# Fitting a minibinder to an acyl-CoA transferase

The binder covers a mostly helical surface of an acyl-CoA transferase from Gammaproteobacteria, where exposed hydrophobic side chains lie among charged ones, bordered by loops.

The target's sequence: MHPQRVVVVPRSRFRVLSTYLMLVSASIFAEQAPIPAEAPIPIVPSETRFEPSANGYVARIELNSPEEIRRALLRAEEFHSRFPSQSAEAPLAMVLHGPEVAIFLKENYAEHKDIVDLAARLSAFELIDIKVCRTRMGVLGRAPTELVPFVGTVPFGPLEIDRLLKQEKFVYF

The starting 70-residue minibinder: DDEEDEESEEELEERLEELTEELLRRTGNRALAEFFLDAAEQNLETAVAKLERYLNSDQAREWSAFAAAA

A model of the two together, with the target as the first chain:
């Protein structure tokens, strides 16, 4: 009785084509606009920071600067792009314990939108786990609920980094 | 069976399209949708699983509401 619209056939063909065309169109547009020599941050794998067989990687943040956080996020993104199998098996962590934790306060979002949006995407994909030190939050007089929702906390950031390096056998990236 | 594997991939591609449409509907976040689509080119099953997990998370709900208001 039913013409067997099983039809369902259509699902694949139609939707696949739509997705395909969208990706192709983006490529074409990109070529239309010759960008001047963009001096990109080296998205080339930074040396050997993502050594095989490490149990995980923790971001090295030493200057408490937004630029360091952005670069670490870009390195994590590039790691996934270039080494997706290794990236799937290796946790990446970022533990902030200085004044730069304020970057992830909701009230400062507009000032750091690019960095926070990048962090949000990588967290949504479960590529990187971002936590801030509750001791630092206490010094700032801020509660964890004031952080953007994808950022967690740890009791004391330096101890958590030490735990990751010594007990979990993480390496810096 | 190659045919069976291909159908599985087609089902995942359809699921990915459904999930990305839902993501865009909830958030309007094209950059995030594009990130998941790019990831799917490398590993379709993983990208679908992670996107589905994200859309079912409290994080997605809270972040979407906050970012849209900002």
């Amino acid at each position: 009785m039913h013409p067997q619209r099983v039809v369902v056939v259509p699902r694949s063909r139609f939707r696949v084509l739509s997705t395909y065309l969208m990706l192709v169109s983006a490529s074409i547009f990109a070529e239309q606009a010759p960008i001047p020599a963009e001096a990109p941050i080296p998205i080339v794998p930074s040396e050997t920071r993502f050594e095989p067989s490490a149990n995980g990687y923790v971001a090295r943040i030493e200057l408490n600067s937004p630029e360091e956080i952005r670069r670490a996020l870009l390195r994590a993104e590039e790691f996934h792009s270039r080494f997706p199998s290794q990236s799937a098996e290796a946790p990446l962590a970022m533990v902030l314990h200085g004044p730069e934790v304020a970057i992830f306060l909701k009230e400062n979002y507009a000032e750091h939108k690019d960095i926070v949006d990048l962090a949000a995407r990588l967290s949504a994909f479960e590529l990187i786990d971002i936590k801030v030190c509750r001791t630092r939050m206490g010094v700032l007089g801020r509660a964890p609920t004031e952080l953007v929702p994808f950022v967690g906390t740890v009791p004391f950031g330096p101890l958590e980094i030490d735990r990751l390096l010594k007990q979990e056998k993480f390496v810096y990236f | 069976d190659d045919e069976e594997d291909e159908e599985s991939e087609e089902e995942l591609e359809e699921r990915l399209e459904e999930l990305t449409e839902e993501l865009l509907r909830r958030t309007g976040n094209r950059a995030l949708a594009e990130f998941f689509l790019d990831a799917a080119e490398q590993n379709l099953e993983t990208a679908v699983a992670k996107l589905e997990r994200y859309l079912n998370s409290d994080q997605a709900r809270e972040w979407s509401a906050f970012a849209a208001a900002a």

Initially, binder helices 2 and 3 gather around the target's Arg121, Ala124, Phe125 and Glu126, while helix 4 lies against target Tyr109, Pro149 and Phe150. Every structure and effect here is predicted, and none comes from measurement. Each mutant is made from the best binder so far, called the parent, and compared with it.

## 1. Phe35Tyr + Glu62Gln

What follows from adding a hydroxyl in helix 2 and removing a charge in helix 4? Computed binding goes down. Tyr35 keeps phenylalanine's packing on target Leu122 and Phe125, adds Arg121 and hydrogen-bonds to Glu77. Gln62 still touches target Pro149. The added contacts do not explain the decline, though shedding water from the hydroxyl may carry a cost.

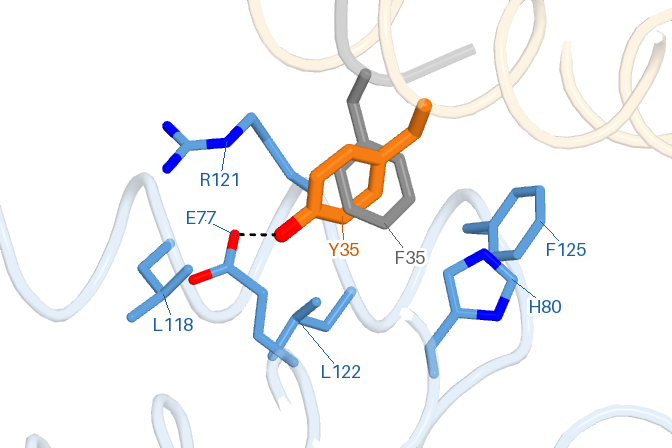
Phe35Tyr near target Glu77, Arg121, Leu122 and Phe125, with the old side chain gray, the new one orange and target residues blue. Only one of the repeated predictions is pictured each time, with dashes for its possible hydrogen bonds; a bond that most other predictions lack is treated as absent in the text.

## 2. Arg53Val + Ala70Leu

How do hydrophobic replacements fare in helix 3 and at the tail? Predicted affinity falls sharply. Valine cannot reproduce Arg53's salt bridge with target Glu126, while Leu70 rests on target Tyr109 as alanine does. The binder shifts, and its Lys50 pairs with Glu126 but lets go of the Phe125 backbone. Losing the arginine is a plausible cause.

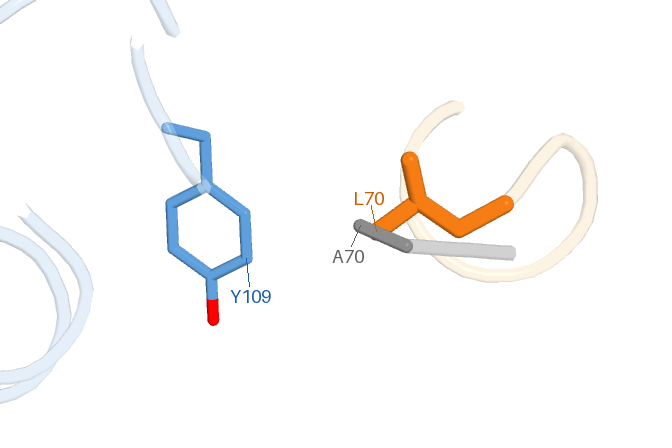
Ala70Leu beside target Tyr109.

## 3. Lys50Arg + Gln59Ala

What if one side chain grows and another shrinks? Computed binding stays about level, and the parent is kept. In a shifted pose, Arg50 still lies against target Phe125 but exchanges lysine's hydrogen bond to that backbone for a salt bridge with Glu126. Position 59 moves from target Phe150 to Pro149. These trades may roughly cancel.

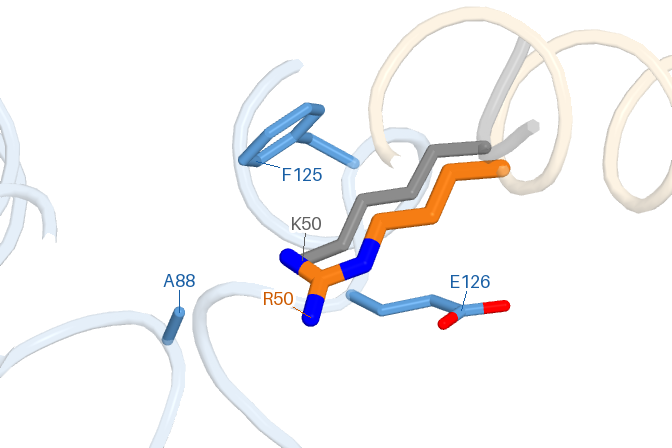
Lys50Arg with target Ala88, Phe125 and Glu126.

## 4. Phe35Tyr + Phe66Trp

Can two phenylalanines become larger aromatics? This mutant is predicted to bind far more weakly, and it has no reliable placement on the target. In the parent, Phe35 meets target Leu122 and Phe125, and Phe66 in helix 4 meets Lys106 and Tyr109. Tyr35 retains a pose in mutant 1, so suspicion falls on the bulky tryptophan or the combination.

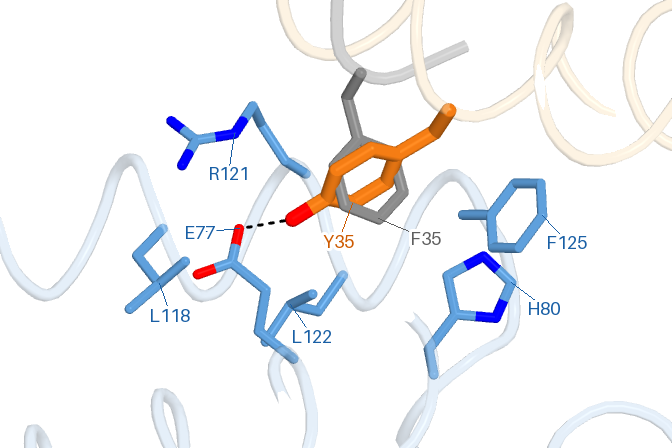
Phe35Tyr among target Glu77, His80, Leu122 and Phe125.

## 5. Glu14Asp + Phe66Tyr

Do two conservative mutations make a difference? They are computed to be strongly unfavorable. Position 14, in helix 1, has no lasting target contact either way. Tyr66 preserves the packing on target Lys106 and Tyr109 and adds a hydrogen bond to the Lys106 backbone, but the binder moves. The hydroxyl may disturb the fit, or aspartate, a poorer helix former, may destabilize helix 1.

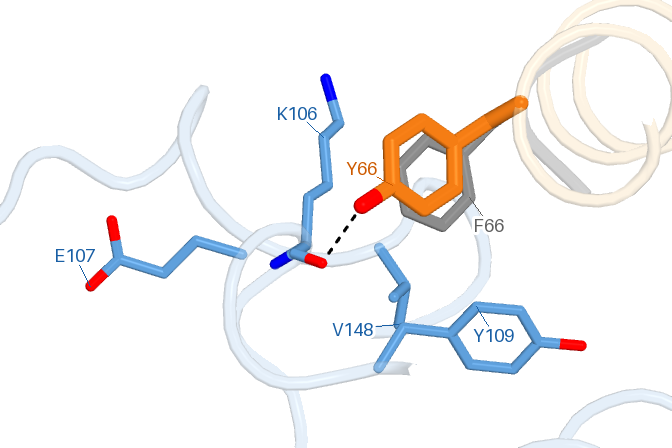
Phe66Tyr near target Lys106, Tyr109 and Val148.

## 6. Ala31Trp + Ala67Met

What happens when alanines in helices 2 and 4 are enlarged? Computed binding goes down steeply. Trp31 reaches target Asp117 as well as Arg121, and Met67 settles on target Tyr109, which alanine only grazes. However, the pose changes: binder Phe36 leaves target Ala124, and binder Ala70 leaves Tyr109. The extra bulk probably levers existing contacts apart.

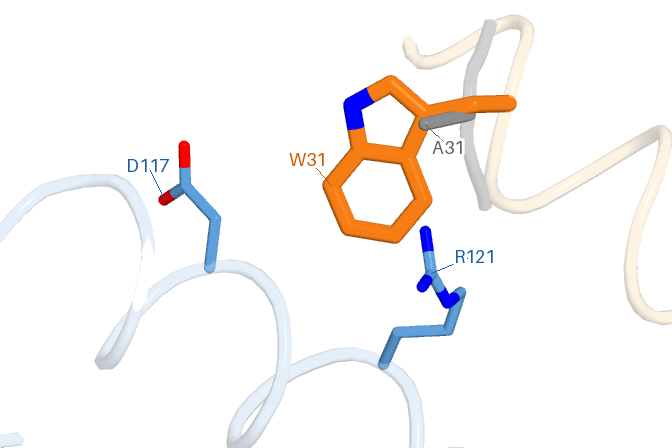
Ala31Trp beside target Asp117 and Arg121.

## 7. Lys50Leu + Arg53Lys

Can helix 3 manage with leucine and a relocated lysine? The mutant is far inferior by the score, and its position is uncertain. Leucine cannot supply Lys50's hydrogen bond to the target's Phe125 backbone, and lysine may imitate Arg53's salt bridge with target Glu126 poorly. Both polar attachments change together, so their shares cannot be separated.

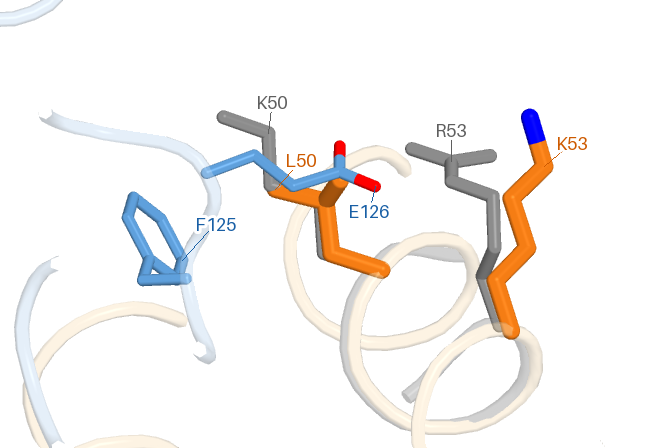
Lys50Leu + Arg53Lys laid onto the parent's pose, with target Phe125 and Glu126.

## 8. Phe36Met + Gln42Trp

What comes of removing one ring from helix 2 and adding another? Predicted affinity falls a long way. Met36 keeps target Phe125 but loses Ala124, while Trp42 touches target Pro84 just as glutamine does. The binder slides, bringing its Phe35 against target Leu127. A flexible methionine may cover this hydrophobic patch less well than a flat ring.

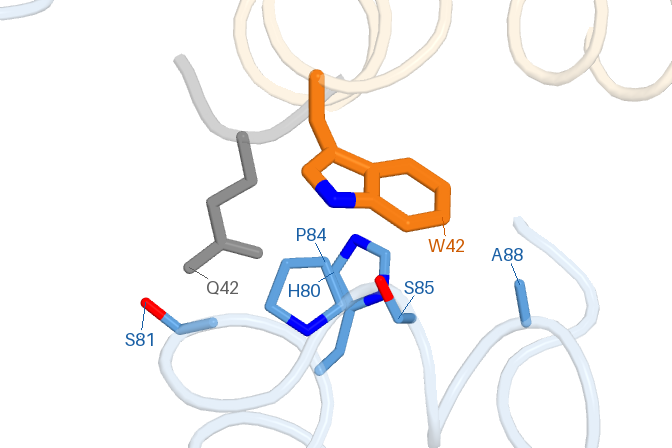
Gln42Trp near target His80, Ser81 and Pro84.

## 9. Phe36Leu + Tyr54Phe

Does modest trimming in helices 2 and 3 matter? The pair is computed to be highly unfavorable, with no dependable pose. In the parent both residues lie against target Ala124, and Phe36 also meets Phe125. Leucine stays hydrophobic but lacks the aromatic face, echoing mutant 8, although the lost tyrosine hydroxyl could also contribute.

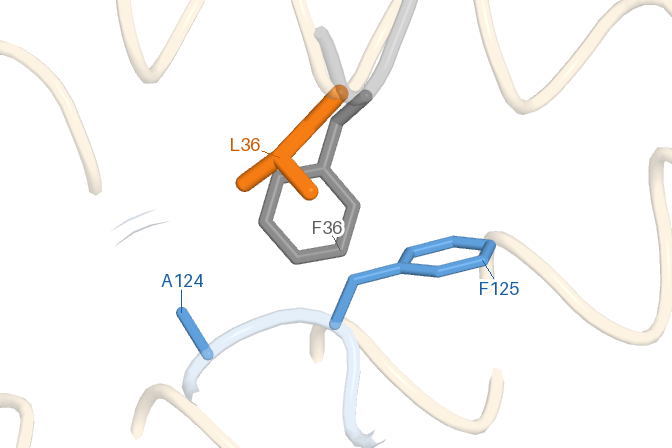
Phe36Leu placed on the parent's pose, with target Ala124 and Phe125.

## 10. Glu7Met + Tyr54Arg

How does the binder respond to methionine in helix 1 and arginine in helix 3? It is predicted to bind much more weakly, and the model cannot place it with confidence. The parent's Glu7 makes no consistent target contact, whereas Tyr54 covers target Ala124. Putting a charge against that small nonpolar residue seems the likelier problem.

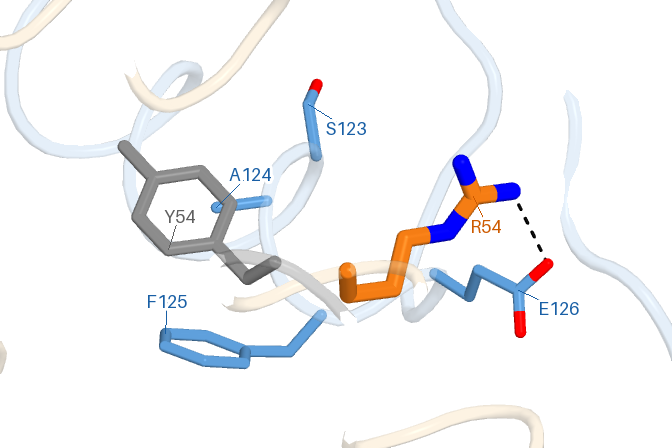
Tyr54Arg near target Ser123, Ala124, Phe125 and Glu126.

## 11. Leu37Glu + Glu62Arg

What about introducing an acid in helix 2 and reversing a charge in helix 4? Predicted affinity rises, and this mutant becomes the parent. Neither version of residue 37 engages the target steadily, and Arg62 rests on target Pro149 as glutamate does. These contacts leave the gain unexplained; altered charge distribution or helix stability might be responsible.

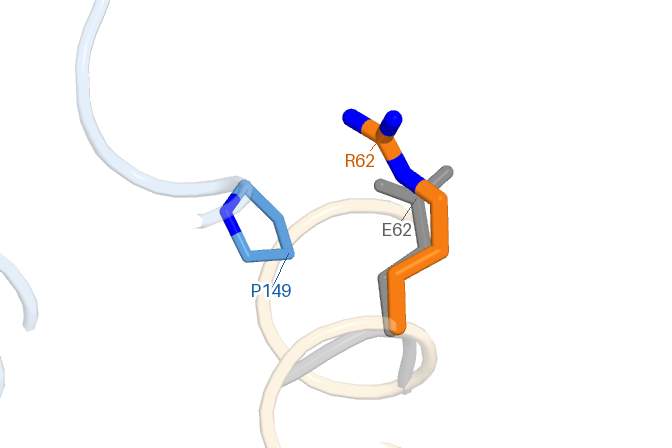
Glu62Arg beside target Pro149.

## 12. Gln42Trp + Phe66Ser

Can a ring be added in helix 2 while one leaves helix 4? Computed binding goes down heavily, and no trustworthy pose emerges. In this parent, Gln42 touches target Pro84 and hydrogen-bonds to the Ser81 backbone, an arrangement tryptophan may not preserve. Serine is probably too small and polar to replace Phe66 against target Lys106 and Tyr109.

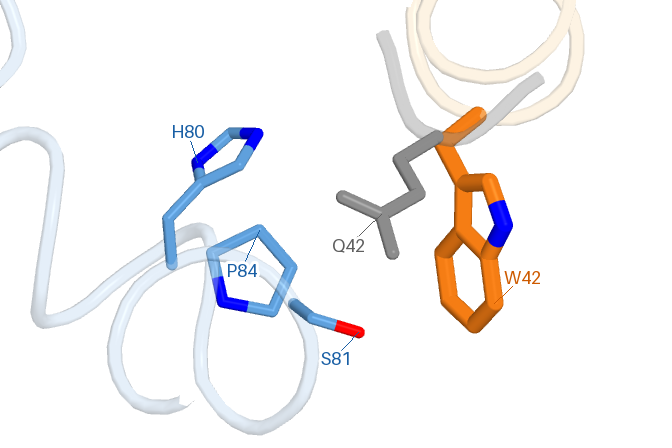
Gln42Trp overlaid on the parent's pose, with target His80, Ser81 and Pro84.

## 13. Ala31Leu + Phe35Tyr

Is there room for larger residues one turn apart in helix 2? The result is markedly inferior by the score, with its placement unresolved. The parent's Ala31 sits against target Arg121, and Phe35 against Leu122 and Phe125. Leucine may crowd the arginine. Every mutant enlarging position 31 or carrying Tyr35 has fared worse, though always with a second mutation.

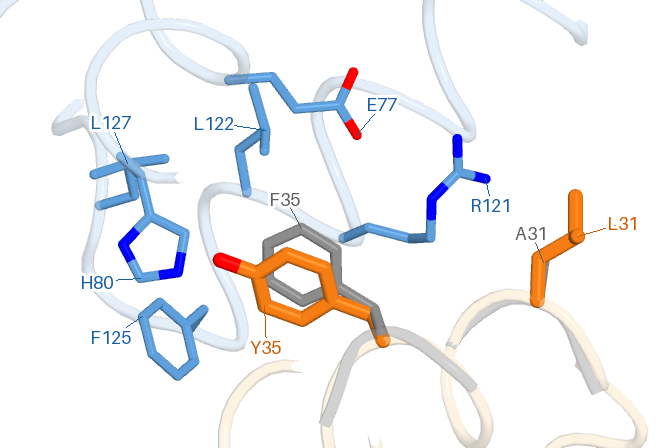
Ala31Leu + Phe35Tyr superimposed on the parent's pose, near target Arg121, Leu122 and Phe125.

## 14. Thr46Leu + Ala67Arg

What do leucine in helix 3 and arginine in helix 4 bring? The mutant is predicted to bind more tightly and takes over as the parent. Leu46 just brushes target Ala88, where threonine has no steady contact. Position 67 goes from grazing target Tyr109 to placing a positive charge near Lys113, ordinarily a repulsion. Meanwhile, binder Lys50 gains a salt bridge with target Glu126 while still holding the Phe125 backbone. That may explain the gain, but neither mutation can be credited alone.

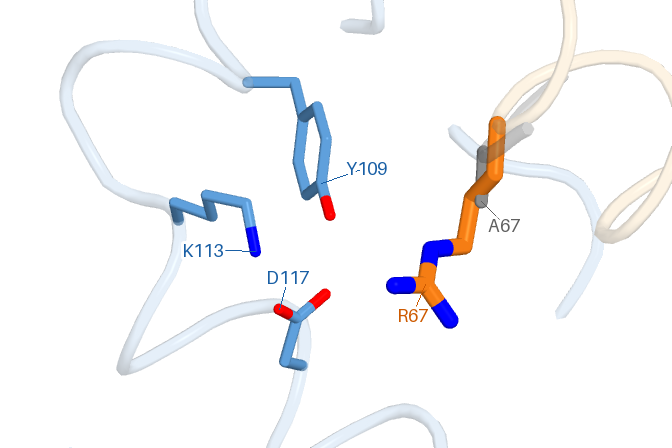
Ala67Arg with target Tyr109, Lys113 and Asp117, the old binder laid onto the new pose.

## 15. Trp63Lys + Phe66Leu

How does helix 4 fare with these aromatics replaced? Predicted affinity falls drastically, leaving no credible pose. The parent's Trp63 nestles among target Tyr109, Val116, Ala120, Val148, Pro149 and Phe150, a hydrophobic pocket that a slender, charged lysine would be expected to fill badly. Leu66 also gives up the ring lying against target Lys106 and Tyr109.

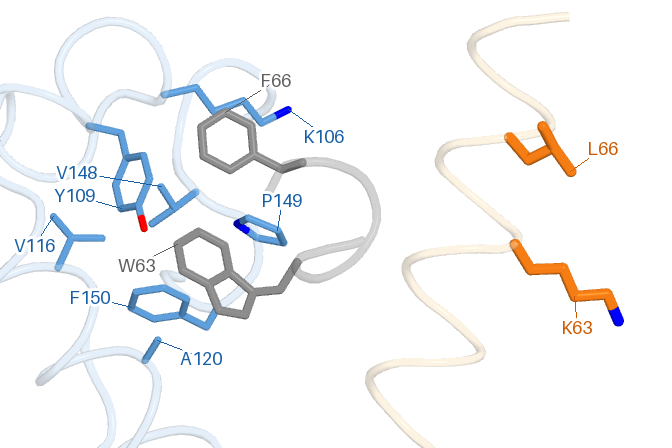
Trp63Lys + Phe66Leu set on the parent's pose, among target Lys106, Tyr109, Val116, Pro149 and Phe150.

## 16. Gln42Ile + Lys50Arg

What results from isoleucine in helix 2 and arginine in helix 3? Computed binding is essentially unchanged, so the parent stays. Ile42 adds target His80 to the Pro84 contact. Arg50 keeps its hold on target Phe125 and gains a hydrogen bond to the Ala88 backbone, but lacks lysine's salt bridge with Glu126. Gains and losses appear to balance.

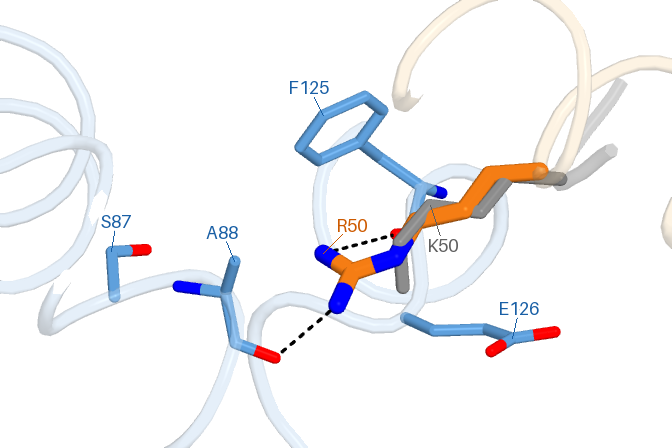
Lys50Arg near target Ala88, Phe125 and Glu126.

## What the target wants

The best design is mutant 14, carrying Leu37Glu + Thr46Leu + Glu62Arg + Ala67Arg. It is predicted to bind far more tightly than the start, with a confidently modelled interface.

Its sequence: DDEEDEESEEELEERLEELTEELLRRTGNRALAEFFEDAAEQNLELAVAKLERYLNSDQARRWSAFRAAA

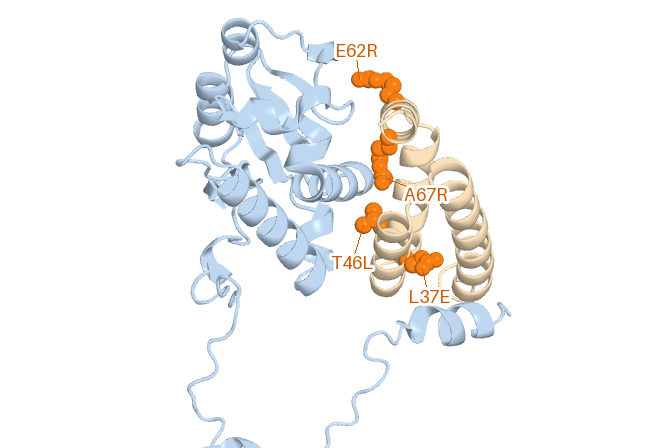
The final complex, with the target pale blue, the binder pale orange and side chains differing from the start as orange spheres.

Because mutations come in pairs, preferences at single positions are inferences. The predictions favor aromatics on two hydrophobic patches. Binder Phe35, Phe36 and Tyr54, supported by Leu32 and Ala39, cover the target around Ala124 and Phe125. Binder Trp63 fills the pocket between target Tyr109 and Phe150, with Phe66 alongside.

They also favor long, positive side chains facing target Glu126 and the Phe125 backbone: arginine at binder position 53, and lysine or arginine at 50. Binder positions 42 and 59 appear more accommodating, and both gains come from changes at or beyond the interface's edge.

The predictions argue against bulk at binder position 31, tryptophan at 42, hydroxyls on Phe35 or Phe66, and replacing the central aromatics. An added contact counts for little unless the rest of the interface stays in place.